Editing a nanobody against a bacterial DHHA1 domain-containing protein

The nanobody covers a mostly helical surface of this bacterial DHHA1 domain-containing protein. The patch centres on an alanine-rich stretch near the C-terminus, with charged and polar side chains around it. Structures and effects on binding all come from computer prediction, and none from a laboratory measurement.

Target sequence: MGILTDTGGFRFANTTPRVLQVAGALLERGVDPESIYESVYASAPEGRVRLTAEVLGTLVVEPERGLAWVTVPPDALQRHRATADDLDGIVEYPRSIAGVRLALLFRQLANGKVKVSFRSLGDVDVAELAHRFGGGGHRKAAGASLEGTLAEAQAQVLAAARQYLNGR

Starting nanobody: QVQLQESGGGLVQAGGSLRLSCAASGTISDVIFSGWYRQAPGKQREWVAGIDSDDRTTYADFVKGRFTISRDNAKNTVFLQMNSLKPEDTAVYYCNRRYVGLPVSREPWGKGTQVTVSS

Here is the predicted structure of the unmutated complex.
């Protein structure tokens, strides 16, 4: 029961009902709540941690606009023996920077397109911005895939993002 | 309706220079981004350079400081200065623009301007 009252345990349980079911069964069998927490939260493959560090090392911030972005370097997934799922949540780091209203993650896909992940805070509607590029999603979390090289996609999307934020 | 017209192409020897122009006519304000592209025979169209409304410029790696994009807002014109030309720069060159408030669309490409670099 202690793990359910800890901030991390409750948030984790709310986002994955299956994990809550497993955690409940383990508690009934007498498994230590801290051991459950460590098994669920405090364990990530080394490759995911190193991938996260490398991607965050590409961070660019334009503080006057509240804009930040990161880029997945070429072959980064392969070099860290990671998958695309290991990129989930990385864009939340630049979004969490004080004063940032819009955060982006750019990745070149194997099919020649560039994937852009959009995250926002406040009144920035990233679904609207993503729609300009044929994408979509929710008001705070959206995505798009663009033709062309990473450099071209970044230039176009950043130009649109800057224009959008200037109108605020 | 916006119309784009490229000009300034031609035949030049390797090492030479050309200046391309892209004039826009019609009435759409608030250009977000202008770009130059090229397409050699049998190849995919590829991005060359871009300039945004704040005059930030970006370039494809293969130009390596040989090309310079610029614009003249008074004339609604974007330029591509091409120096130290190589035979592999031979292509039809196209310009493209993006505007504030337009929906996702595939804008028509102009006819382009031929650049031929002889060895």
């Amino acid at each position: 029961m202690g793990i359910l009252t800890d901030t991390g345990g409750f948030r984790f349980a709310n986002t994955t009902p299956r994990v809550l079911q497993v955690a409940g069964a383990l508690l009934e069998r007498g498994v230590d709540p801290e051991s459950i927490y460590e098994s669920v939260y405090a364990s990530a493959p080394e490759g995911r941690v190193r991938l996260t560090a490398e991607v965050l090392g590409t961070l660019v911030v334009e503080p006057e606009r509240g804009l930040a972005w990161v880029t997945v370097p070429p072959d980064a997934l392969q070099r860290h023996r990671a998958t695309a799922d290991d990129l989930d949540g990385i864009v939340e780091y630049p979004r969490s920077i004080a004063g940032v209203r819009l955060a982006l993650l750019f990745r070149q896909l194997a099919n020649g397109k560039v994937k852009v992940s959009f995250r926002s805070l406040g009144d920035v509607d990233v679904a609207e911005l993503a729609h300009r590029f044929g994408g979509g999603g929710h008001r705070k979390a959206a995505g798009a895939s663009l033709e062309g090289t990473l450099a071209e996609a970044q230039a176009q999307v950043l130009a649109a993002a800057r224009q959008y934020l200037n109108g605020r | 309706q916006v119309q784009l017209q490229e000009s300034g192409g031609g035949l030049v020897q390797a090492g030479g220079s050309l200046r391309l122009s892209c004039a826009a006519s019609g009435t759409i304000s608030d250009v977000i981004f202008s770009g130059w592209y090229r397409q050699a025979p049998g190849k995919q169209r590829e991005w060359v350079a871009g300039i945004d409304s704040d005059d930030r410029t970006t370039y494809a790696d293969f130009v390596k400081g040989r090309f310079t994009i610029s614009r003249d807002n008074a004339k609604n014109t974007v330029f591509l200065q091409m120096n130290s030309l190589k035979p592999e720069d031979t292509a039809v060159y196209y310009c493209n623009r993006r505007y504030v408030g337009l929906p996702v669309s595939r804008e028509p490409w102009g006819k382009g301007t031929q650049v031929t670099v002889s060895s």

Residues are numbered sequentially along each chain, with no antibody numbering scheme. The binder begins with its CDR1 loop over the target's alanines, its CDR2 loop beside target R65 and R162, and its CDR3 loop reaching target F133, Q156 and Q163. Each edit is made on the best design so far and compared with it.

1. Is it correct to say that F to Y at position 33, in CDR1, improves predicted binding? Prediction: Incorrect; performance is on par. Binder F33 lies against target A155, Q156 and A159, and tyrosine does the same. The ring is preserved, and the added hydroxyl finds no evident partner. The starting design stays.

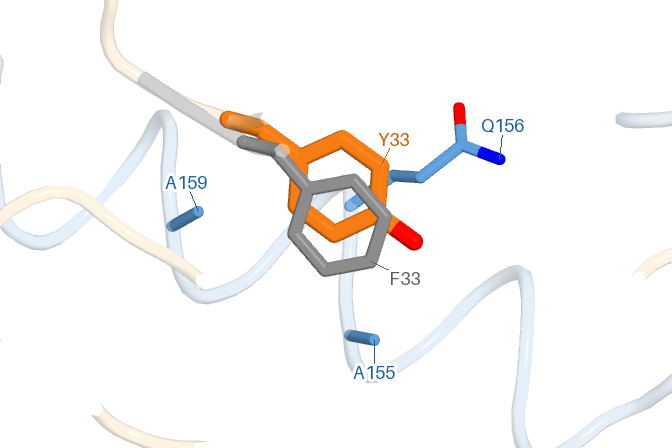
F to Y at position 33 beside target A155, Q156 and A159, with the old side chain gray, the new one orange and the target's residues blue. The close-ups each come from a single predicted structure, whose polar contacts are dashed; the text counts only contacts that most of the models share.

2. Is V to A at position 104, in CDR3, a gain, a loss or neutral for predicted binding? Prediction: Neutral. Binder V104 rests on target F133. Alanine gives up that contact, but its backbone forms a hydrogen bond with the backbone of target R132. One interaction may offset the other, and the edit is not kept.

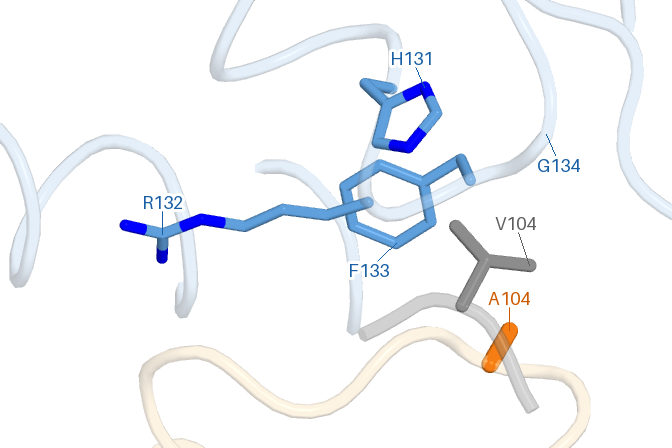
V to A at position 104, with target H131, R132, F133 and G134.

3. Is R to Q at position 56, in CDR2, expected to make the binder stickier? Prediction: No, likely far less sticky. Binder R56 lies against target R162 and close to target R65, so removing its positive charge might seem to relieve repulsion. Yet the glutamine variant has no reliable modelled placement on the target. The arginine apparently supplies something that outweighs the nearby like charges, and it stays.

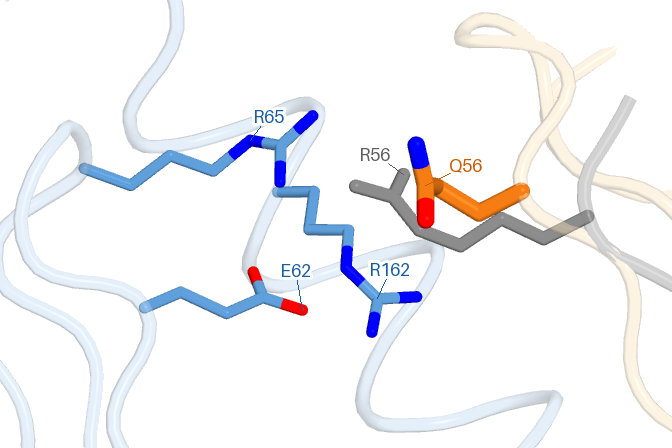
R to Q at position 56, with target E62, R65 and R162.

4. Is it correct to say that R to N at position 98, in CDR3, improves predicted binding? Prediction: Correct; it outperforms the best design so far. Binder R98 forms a hydrogen bond with target Q156, whereas the shorter asparagine only grazes that residue. Losing a bond does not explain a gain, though shedding a long, charged side chain may ease the fit. N98 is carried forward.

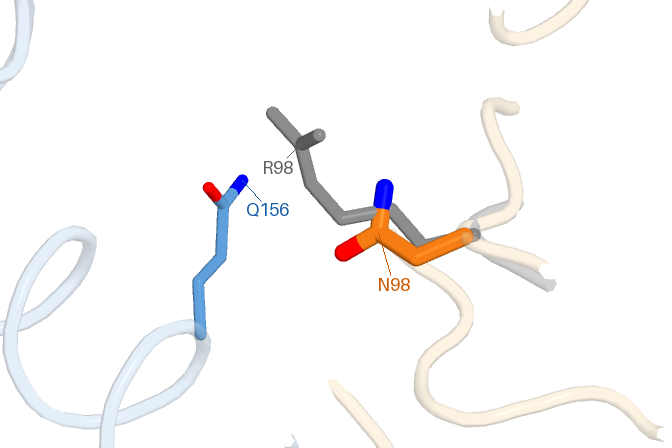
R to N at position 98, with target Q156.

5. Is F to L at position 33, in CDR1, a gain, a loss or neutral for predicted binding? Prediction: A large loss. Binder F33 covers target A155, Q156 and A159, but with leucine the model cannot settle on a dependable complex. Since tyrosine is tolerated, hydrophobicity alone seems insufficient, and a broad, flat ring probably suits the shallow surface that alanines leave. F33 stays.

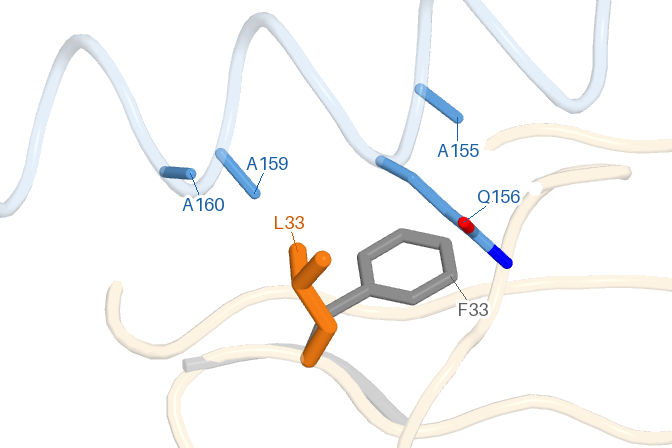
F to L at position 33, with the variant laid onto the earlier design's pose beside target A155, Q156, A159 and A160.

6. Is F to V at position 33, in CDR1, expected to make the binder stickier? Prediction: No, likely far less sticky. Again no trustworthy pose emerges. Valine is shorter than leucine and branches close to the backbone, so it presumably cannot span target A155, Q156 and A159 as the ring does. The edit is dropped.

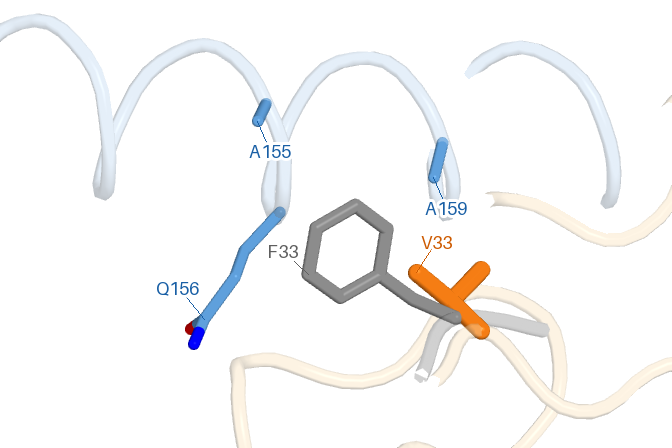
F to V at position 33, with the variant laid onto the earlier design's pose beside target A155, Q156 and A159.

7. Is it correct to say that T to A at position 58, in CDR2, improves predicted binding? Prediction: Correct; it outperforms the best design so far. Binder T58 presses on target A155, while alanine just brushes it. Elsewhere, binder R106 now lies against target E147 and forms a salt bridge with target E152. The smaller side chain may let the binder settle in a way that brings these contacts within reach. A58 is carried forward with N98.

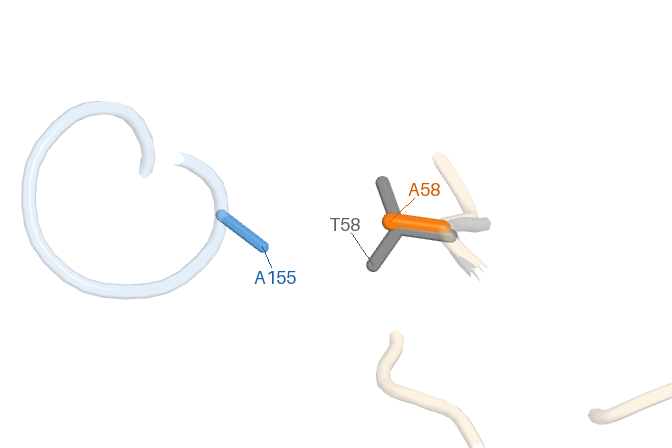
T to A at position 58, with target A155.

8. Is R to D at position 106, in CDR3, a gain, a loss or neutral for predicted binding? Prediction: A large loss. Binder R106 meets target E147 and E152, whereas aspartate makes no lasting contact, and binder V104 also loses its contact with target R132. A short, negative side chain is probably repelled by the glutamates that suit arginine. R106 stays.

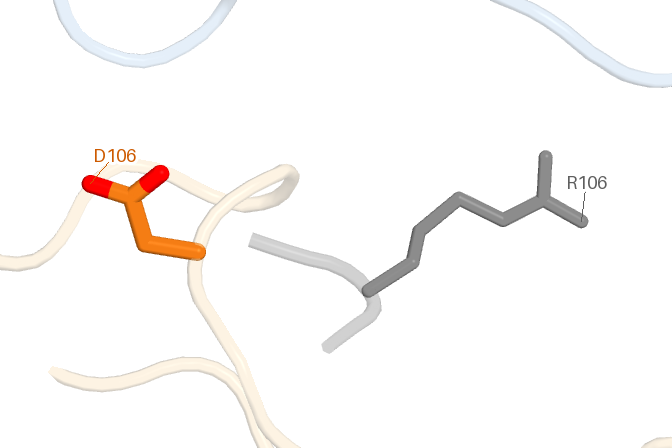
R to D at position 106, with the old binder laid onto the new pose and no target residue close enough to be drawn.

9. Is P to T at position 103, in CDR3, expected to make the binder stickier? Prediction: No, likely less sticky. Binder P103 only skims target R132, and threonine makes similarly faint contact with target H131, R132 and G134. Binder R56 gains a salt bridge with target E64, but binder R106 leaves target E147. Proline restricts the backbone, so its value may lie in shaping the loop. It is retained.

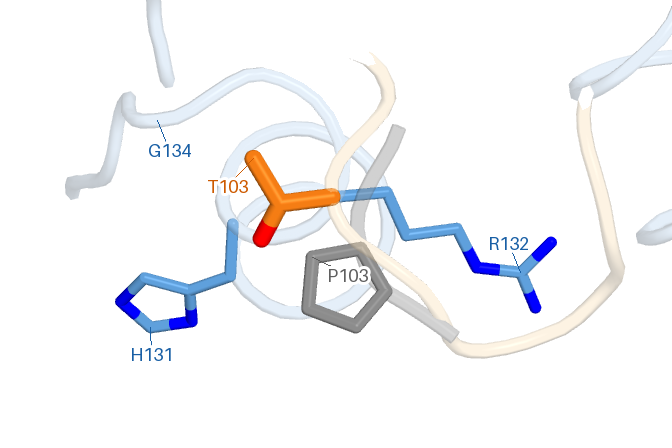
P to T at position 103, with target H131, R132 and G134.

10. Is it correct to say that R to G at position 56, in CDR2, improves predicted binding? Prediction: Incorrect; it underperforms by a wide margin. In the best design so far, binder R56 forms a salt bridge with target E62 as well as lying against R162. Glycine keeps neither contact. Binder Y99 and L102 gain backbone hydrogen bonds to target R132, while binder V104 leaves R132 and binder R106 leaves target E147. Taken with the glutamine result, this suggests that position 56 needs arginine's reach and charge, so R56 stays.

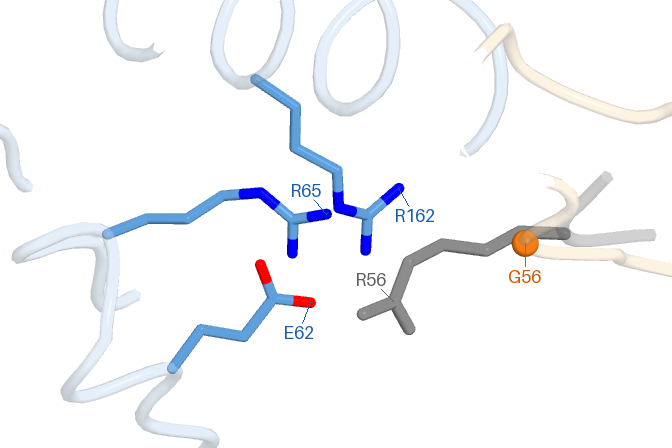
R to G at position 56, with target E62, R65 and R162.

11. Is D to E at position 52, in CDR2, a gain, a loss or neutral for predicted binding? Prediction: Neutral. Binder D52 forms a salt bridge with target R162. Glutamate preserves it and adds close contact with target A159 and R162, to no clear benefit. The charge seems to count for more than the length, and the edit is not kept.

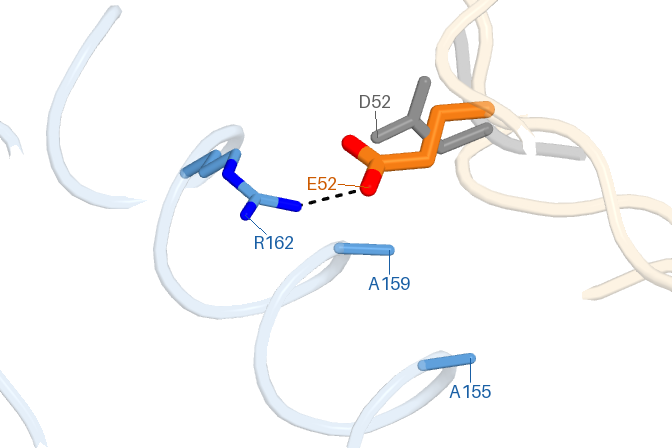
D to E at position 52, with target A155, A159 and R162.

12. Is F to Y at position 33, now alongside N98 and A58, expected to make the binder stickier? Prediction: No, likely unchanged. Tyrosine again covers target A155, Q156 and A159 as phenylalanine does. Binder R106 loses target E147 and E152, while binder L102 gains a backbone hydrogen bond to target R132 and binder E107 gains a salt bridge with it. CDR3 appears able to trade one set of contacts for another. F33 stays.

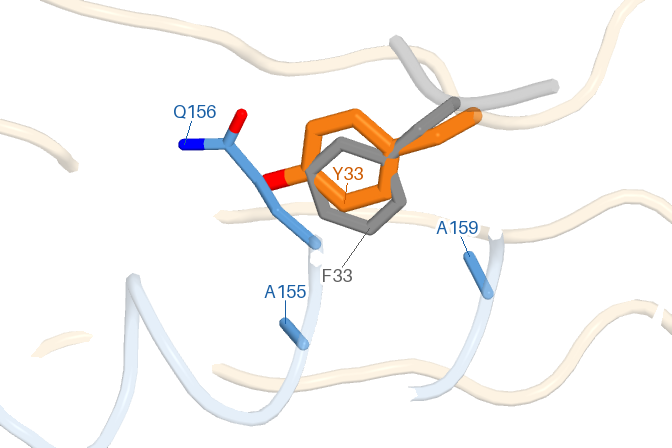
F to Y at position 33, with target A155, Q156 and A159.

13. Is it correct to say that I to R at position 32, in CDR1, improves predicted binding? Prediction: Incorrect; it underperforms badly. Binder I32 sits on target A159. With arginine, the binder takes a different pose in which the new residue merely grazes target G89 and E92. A long, charged side chain is probably a poor match for the small nonpolar spot it would otherwise cover. I32 stays.

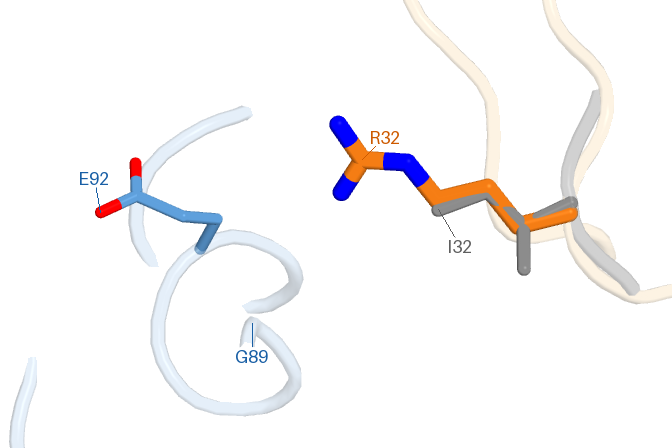
I to R at position 32, with the old binder laid onto the new pose beside target G89 and E92.

14. Is S to T at position 105, in CDR3, a gain, a loss or neutral for predicted binding? Prediction: Neutral. Neither serine nor threonine touches the target consistently, so the extra methyl group presumably has little to act on. The edit is not kept.

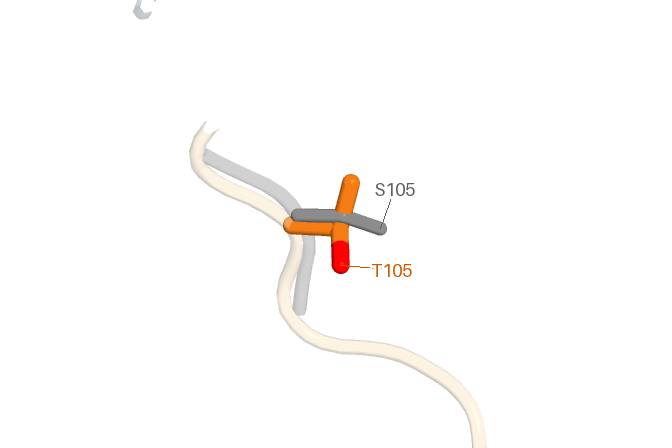
S to T at position 105, with no target residue close enough to be drawn.

15. Is P to E at position 103, in CDR3, expected to make the binder stickier? Prediction: No, likely far less sticky. Glutamate lies against target R132 more closely than proline does, binder V100 moves from target Q163 to R132, and binder N98 gains a hydrogen bond to target Q156. However, binder I32 leaves target A159 and binder Y37 loses its hydrogen bond to Q156. As with threonine, removing proline may reshape the loop, here at a cost to the central contacts. P103 stays.

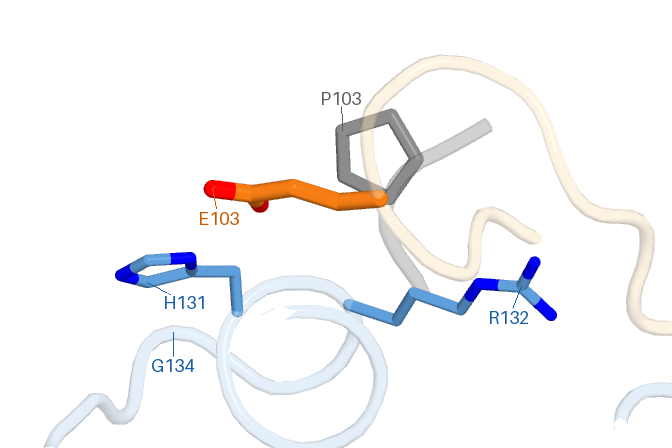
P to E at position 103, with target H131, R132 and G134.

16. Is it correct to say that V to Q at position 100, in CDR3, improves predicted binding? Prediction: Incorrect; it underperforms. Binder V100 sits against target Q163, whereas glutamine only brushes Q163 and R132. Binder V104 also loses target R132, and binder R106 loses target E147 and E152. A compact nonpolar residue may seat the loop better than a flexible polar one, and V100 is retained.

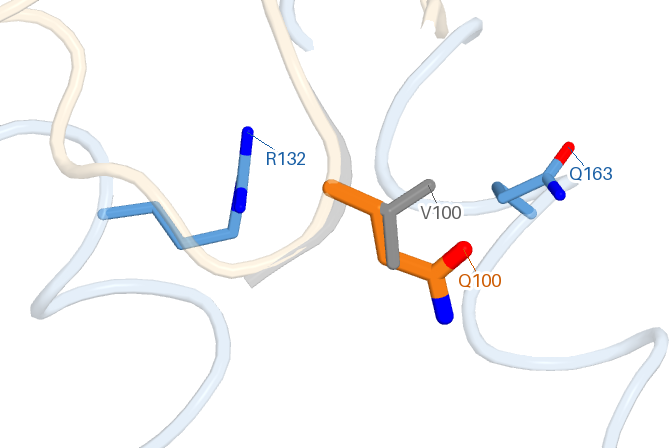
V to Q at position 100, with target R132 and Q163.

17. Is D to N at position 54, in CDR2, a gain, a loss or neutral for predicted binding? Prediction: A large loss. Binder D54 forms a salt bridge with target R65, and the asparagine variant cannot be placed on the target with confidence. The side chains are nearly the same size, which points to the negative charge as the important feature. D54 stays.

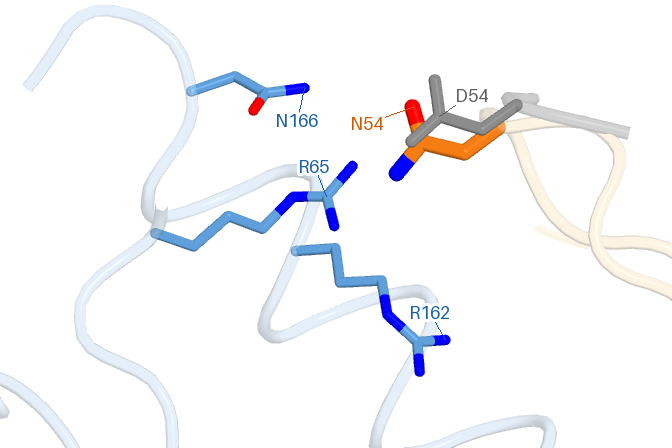
D to N at position 54, with the variant laid onto the earlier design's pose beside target R65, R162 and N166.

The best design overall comes from trial 7 and carries R to N at position 98 and T to A at position 58. It is predicted to bind far better than the start, although its modelled interface is only moderately certain.

Final nanobody: QVQLQESGGGLVQAGGSLRLSCAASGTISDVIFSGWYRQAPGKQREWVAGIDSDDRTAYADFVKGRFTISRDNAKNTVFLQMNSLKPEDTAVYYCNRNYVGLPVSREPWGKGTQVTVSS

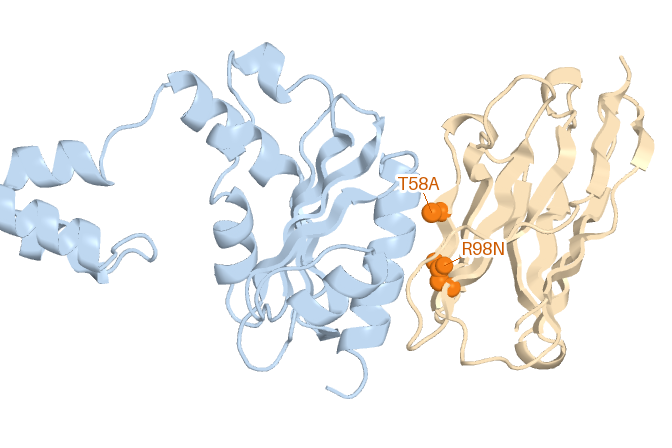
The whole final complex, with the target pale blue, the binder pale orange and the side chains that differ from the start as orange spheres.

On the target's central helix, the predictions favor nonpolar cover: an aromatic ring, F or Y, at binder position 33 over A155, Q156 and A159, with isoleucine at position 32 beside it. Binder framework residues Y37 and W47 also meet this helix, with Y37 hydrogen bonding to E152 and Q156 and W47 resting on A151 and E152, though neither is tested by an edit. Smaller side chains are favored at binder positions 58 and 98, even at the cost of a direct contact.

Around that centre, the predictions favor matched charges: D or E at binder position 52 for target R162, aspartate at 54 for target R65, arginine at 56 for target E62, and arginine at 106 for target E147 and E152. In CDR3 they also favor V100 against target Q163 and proline at 103, while positions 104 and 105 tolerate the modest changes tried. They argue against replacing the ring at 33 with an aliphatic side chain, putting arginine at 32, removing the charge at 54 or 56, reversing it at 106, or substituting polar residues for V100 and P103.